Target, the GntR-family transcriptional regulator YhcF from Bacillota: MEFNNNIPIYLQVIEKIKQDIVTGRLKAGDKMLSSREYSTMLGINFNTVARVYKEMEMEEILFTKRGLGTFITESPERVKSLRYEMAKKQIDDFIRGMEQIGFTREDMIKFIAENK

Starting nanobody, numbered sequentially along its chain: QVQLVETGGGLVQPGGSLRLSCTASGFTLSKYNPRWVRQAPGKGLEWLSGIYRYLNPTTYADSVKGRFTISRDNAKNTLYLQMNSLQPDDTAVYFCAAYRSRYDDSSPSGEPRLYWGQGTQVTVSS

Predicted starting complex, target first:
Amino acid sequence: MEFNNNIPIYLQVIEKIKQDIVTGRLKAGDKMLSSREYSTMLGINFNTVARVYKEMEMEEILFTKRGLGTFITESPERVKSLRYEMAKKQIDDFIRGMEQIGFTREDMIKFIAENK
Amino acid sequence: QVQLVETGGGLVQPGGSLRLSCTASGFTLSKYNPRWVRQAPGKGLEWLSGIYRYLNPTTYADSVKGRFTISRDNAKNTLYLQMNSLQPDDTAVYFCAAYRSRYDDSSPSGEPRLYWGQGTQVTVSS
């Protein structure tokens, strides 16, 4: 995994895990690697992965079962809701970026429809 | 002035029911992901149930699934927890909380990502 030096590492790891969950590369209810295993695999600080897991627990995407490890939500509905949340962010960023260079909503619709 | 306030707690006999309410003031609950959490005497916090902003799915901890129902009335800016078949080990302080996704950058200046209520006591005893 390559990291952008201008973005905090833990945020980039969060986005990668979220992408893997919503695309099905990581499945609902699956066990995550331990913080130690994952930090070794990514070549990053243990505390960074610990922060990643804590943030994702706050958003109820990951859950820790005491003595058993950290697991992805068992709710397919939560995963679907997360996918829509991520899509909304992408749409908002796209619209904002296109408006900054002079495109109207109507222009954006036409541009997307004609993109091959 | 910004707060979550729980009401509806009290004493109930085993097998009984209670409905908790949590009213948000100073912010719009529908822009958040509201949830219920409880703390039994001498124990840590236990997540119970949540509603997620996008598509509005509800989720439940196994300990309450089938007995508790989370719901929300956006017009009243209020979250509910209907609790049925209550047992003594449901005795706890029940907290309402609401968090906002990192992707929702359009929050008003100074709004926290996470709000907590003060809690309401539920006691299940004969």

All structures and effects on binding described here were computed predictions, not measurements.

## Mutant 1: S109Y

As a result of S109Y, predicted affinity increased. In CDR3, serine had made no steady contact, whereas tyrosine lay against the target's I7, P8 and L11, probably covering a nonpolar patch. Elsewhere, the binder's Y99 and Y103 gained hydrogen bonds, while its R113 lost salt bridges to target E55 and E59. This mutant became the working design.

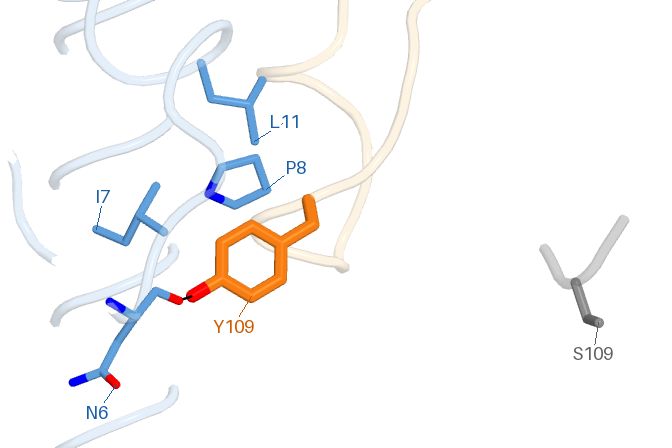
S109Y beside target I7, P8 and L11 (blue), with the old side chain (gray) overlaid on the pose of the new (orange). Dashes in these pictures mark polar contacts in a single prediction; the discussion ignores those that don't recur across predictions.

## Mutant 2: L55I

L55I was flagged as lowering predicted affinity and was not kept. The CDR2 leucine had rested on target K80 and Y84, and isoleucine added S81. However, the binder's Y54 lost its backbone hydrogen bond to S81, and its P57 lost contact with that serine. Branching nearer the backbone may have unsettled the loop.

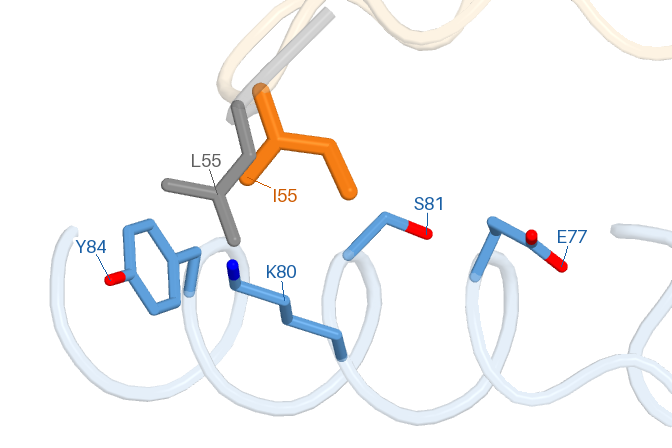
L55I with target K80, S81 and Y84.

## Mutant 3: D104F

Carrying D104F, the binder was predicted to bind far worse than the working design. This CDR3 aspartate had no lasting target contact, yet with phenylalanine the binder could not be placed reliably. The contacts did not explain the loss, although an aromatic ring replacing a charge might have altered the loop's shape.

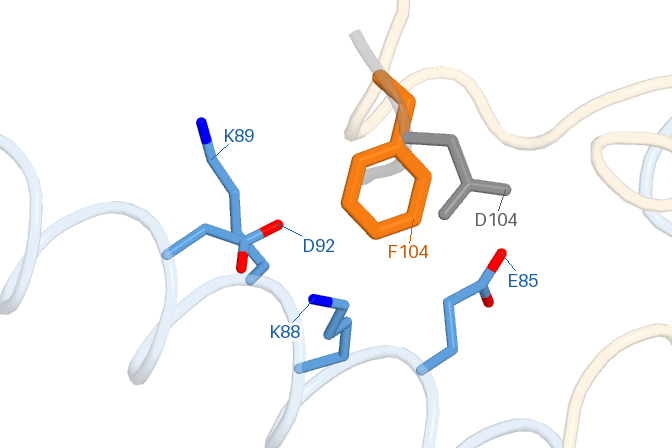
D104F with target E85, K88, K89 and D92.

## Mutant 4: Y103V

Y103V amounted to a severe impairment of modelled binding. The CDR3 tyrosine had hydrogen-bonded to target E15 and K18 while packing against both, as well as E85, M86 and K89. Valine yielded no dependable binding orientation, presumably because it lacked both the reach and the hydroxyl to span these helical residues.

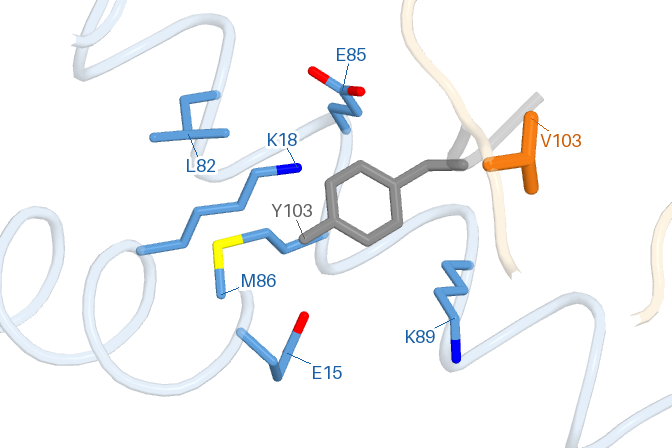
Y103V among target E15, K18, E85, M86 and K89.

## Mutant 5: P112G

With P112G, computed affinity decreased. The CDR3 proline had sat against target E55 and M58, whereas glycine only grazed M58. The binder's Y99 rearranged its contacts, losing a hydrogen bond to target R78, and a new salt bridge from binder R102 to target E59 did not compensate. Removing the ring probably cost both packing and loop rigidity.

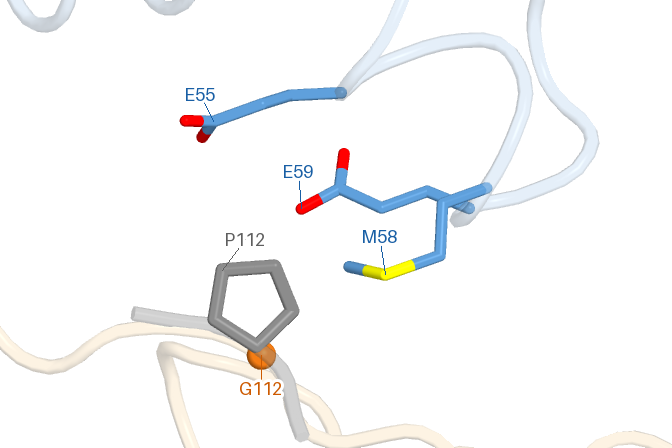
P112G with target E55, M58 and E59.

## Mutant 6: R102Y

R102Y registered a fall in predicted affinity. In CDR3, arginine had touched target L11 and formed a salt bridge with E55, despite the like charge of K18 nearby. Tyrosine retained L11 and made a hydrogen bond to E15 and a backbone one to E59. These bonds apparently did not repay the lost ion pair and the contacts lost elsewhere.

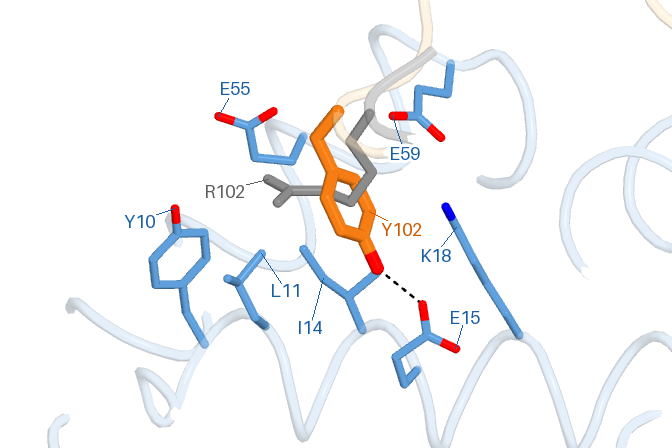
R102Y with target L11, E15, K18, E55 and E59.

## Mutant 7: R35I

The mutant carrying R35I was expected to bind much more weakly than the working design. The CDR1 arginine had formed a salt bridge with E60 in a target loop. Isoleucine left the binder's position uncertain, suggesting that this carboxylate needed a positive partner.

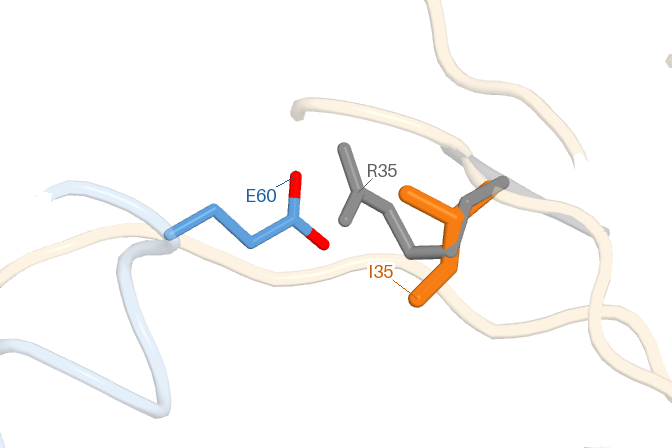
R35I overlaid on the earlier pose, beside target E60.

## Mutant 8: Y103K

Against this target, Y103K was a large predicted setback. The CDR3 tyrosine had linked target E15 and K18 with E85, M86 and K89, but lysine produced no convincing complex. Although an amine could in principle pair with either glutamate, it probably could not replace the ring's broad surface, and the target lysines may have repelled it.

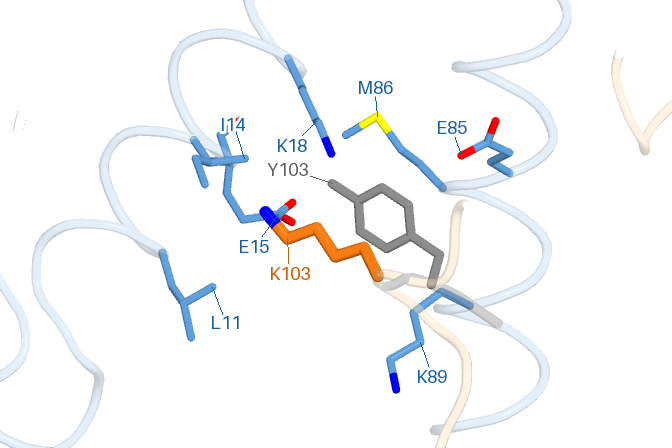
Y103K overlaid on the earlier pose, among target E15, K18, E85 and K89.

## Mutant 9: R102K

As a result of R102K, predicted affinity dropped sharply. The CDR3 arginine's contacts with target L11 and E55 gave way to an unresolved binding mode, even though the charge was conserved. Arginine's length or flat guanidinium group may have mattered, which would also fit the milder loss with the large, planar tyrosine.

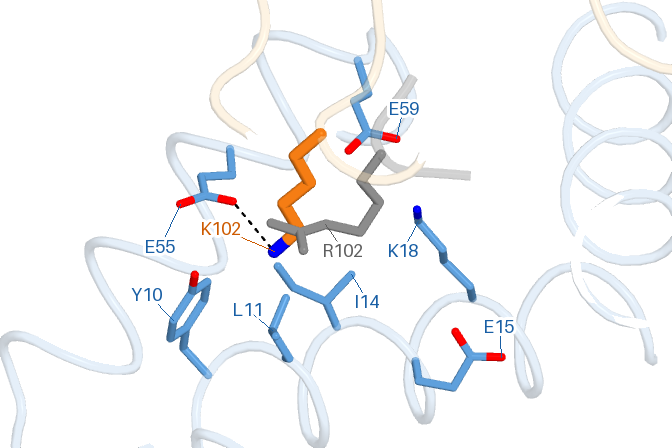
R102K with target Y10, L11, K18 and E55.

## Mutant 10: Y52Q

Y52Q was flagged as raising predicted affinity. The CDR2 tyrosine had hydrogen-bonded to target E60 and leaned on E60 and R78. Glutamine gave up the packing on E60 but hydrogen-bonded to both residues. An amide can donate and accept at once, which plausibly suited this oppositely charged pair. Although the binder's Y54 and Y99 lost hydrogen bonds, Y52Q joined S109Y in the working design.

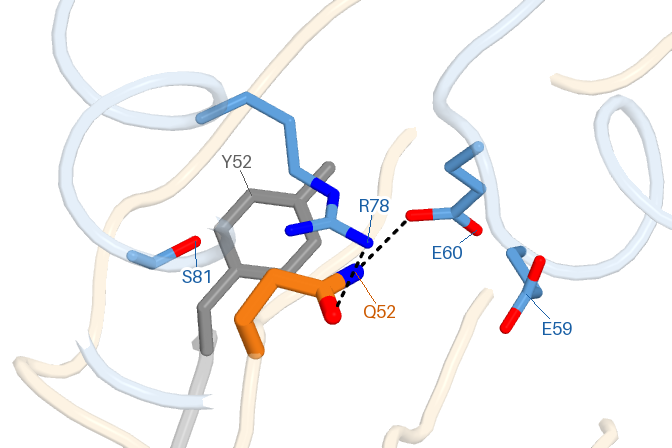
Y52Q with target E60 and R78.

## Mutant 11: G50R

Bearing G50R, the nanobody was modelled as binding far worse than the working design. The CDR2 glycine had only brushed target E60, and arginine gave no trustworthy placement. Despite the nearby negative charge, a long side chain may have crowded the binder's R35, W47 and Q52, which already engaged that glutamate.

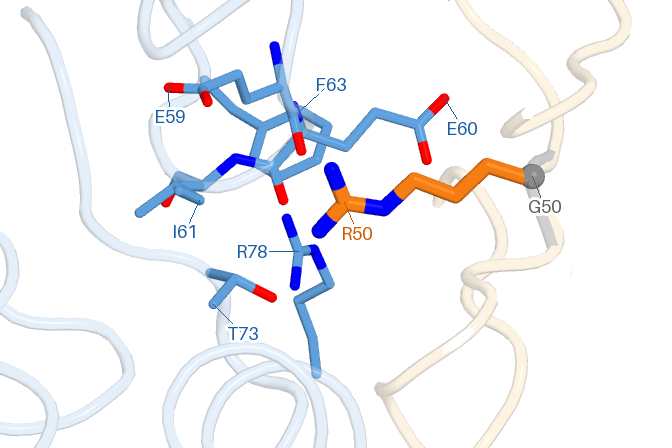
G50R overlaid on the earlier pose, near target E60, F63 and R78.

## Mutant 12: Q52L

Q52L meant a major impairment of expected binding. Glutamine had hydrogen-bonded to target E60 and R78, whereas leucine left no well-defined complex. Both tyrosine and glutamine could bond to E60, so the absence of a polar group at this CDR2 position was the likely cause.

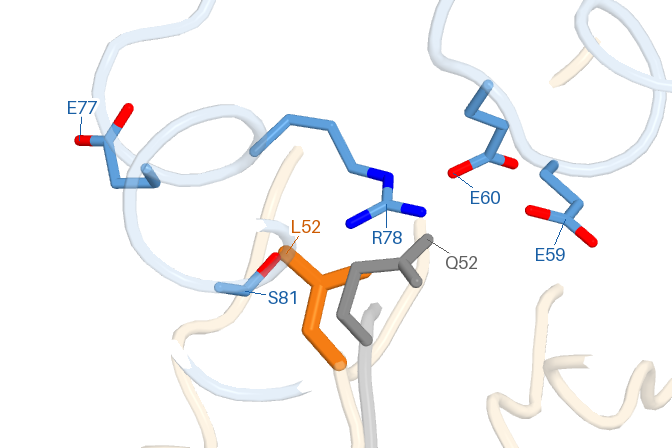
Q52L with target E60, R78 and S81.

## Mutant 13: R35P

Following R35P, computed affinity fell steeply. By this stage the CDR1 arginine packed and paired with target E60 and also hydrogen-bonded to the backbone of M58. With proline, no reliable arrangement emerged. Like isoleucine, it removed the charge, and it may additionally have distorted the binder's backbone.

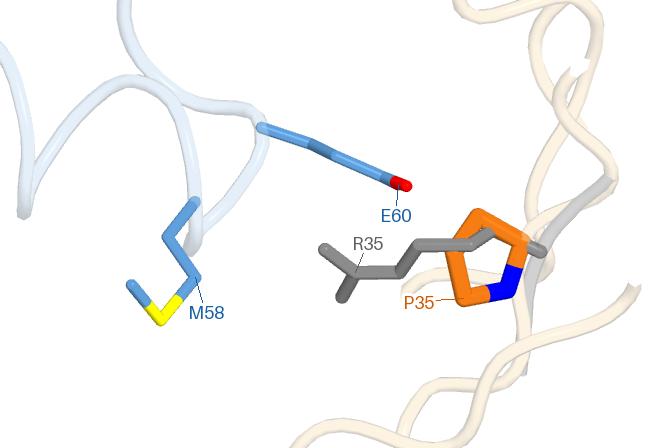
R35P overlaid on the earlier pose, beside target M58 and E60.

## Mutant 14: P108S

P108S registered a rise in predicted affinity and was added to the working design. Neither residue at this CDR3 position touched the target consistently. The binder's P57 gained contact with target R78, while its Y109 lost contact with target I7. These shifts did not clearly explain the gain, though serine may have let the loop relax.

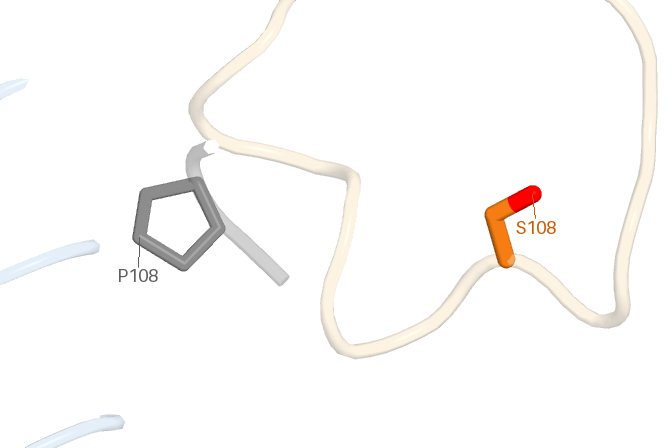
P108S, with the old binder overlaid on the new pose and no target residue close enough to draw.

## Mutant 15: L55R

Carrying L55R, the binder was expected to bind far less tightly than the working design. The CDR2 leucine had nestled against target K80, S81 and Y84, whereas the arginine mutant could not be positioned with confidence. A positive charge beside K80, in place of compact nonpolar packing, was a plausible cause.

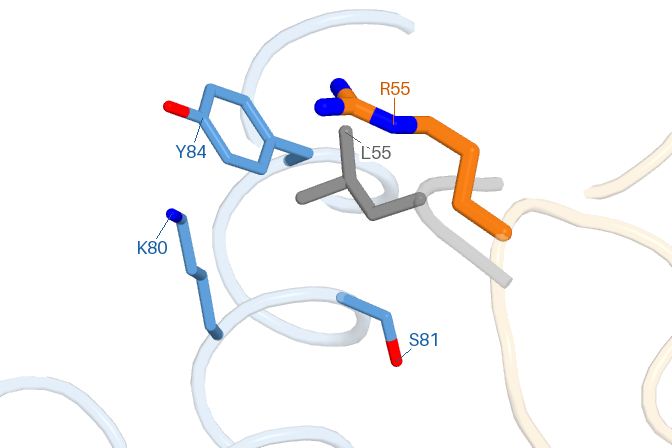
L55R with target K80, S81 and Y84.

## Mutant 16: Y103N

On this target, Y103N brought a large predicted loss. Asparagine hydrogen-bonded to target E85 and still touched E85 and K89, but the CDR3 tyrosine's contacts with E15, K18 and M86 disappeared. Together with the valine and lysine mutants, this suggested that the site required a long aromatic side chain with a polar tip.

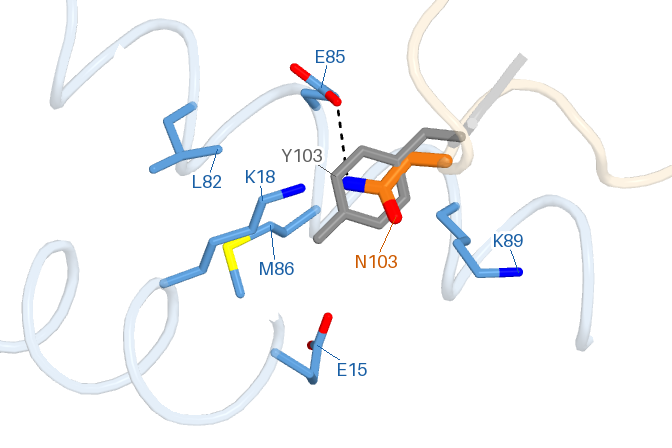
Y103N among target E15, K18, E85, M86 and K89.

## The final design

The best design combined the substitutions Y52Q/P108S/S109Y and was predicted to bind far better than the starting nanobody, through a confidently modelled interface.

Final sequence: QVQLVETGGGLVQPGGSLRLSCTASGFTLSKYNPRWVRQAPGKGLEWLSGIQRYLNPTTYADSVKGRFTISRDNAKNTLYLQMNSLQPDDTAVYFCAAYRSRYDDSSSYGEPRLYWGQGTQVTVSS

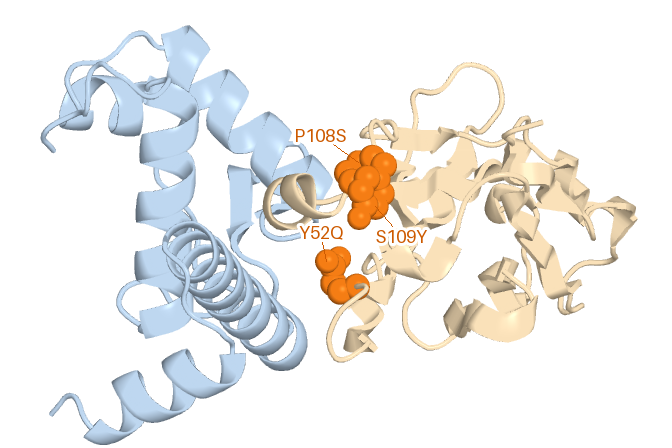
The final complex, with the target pale blue, the binder pale orange and the Y52Q/P108S/S109Y side chains as orange spheres.

## What the target favored

The predictions favored two main anchors. One surrounded target E60, with a positive arginine at binder position 35, the framework W47, and a hydrogen-bonding residue at 52, preferably a glutamine that also engaged target R78. The other was the binder's Y103, spanning target E15 and K18 on one side and E85, M86 and K89 on the other.

Around these, the preferred binder residues were leucine at 55, against target K80 and Y84, and arginine at 102, although that side chain ended up bonded to target Y10 rather than E55. CDR3 also fared better with D104, S108, Y109 and P112, none of which was a principal contact in the final complex.

The predictions argued against nonpolar replacements at binder positions 35 and 52, arginine at 50 or 55, and loss of the tyrosine at 103. Even the conservative L55I and R102K lowered predicted affinity, suggesting that side-chain shape had to match as well as charge and polarity.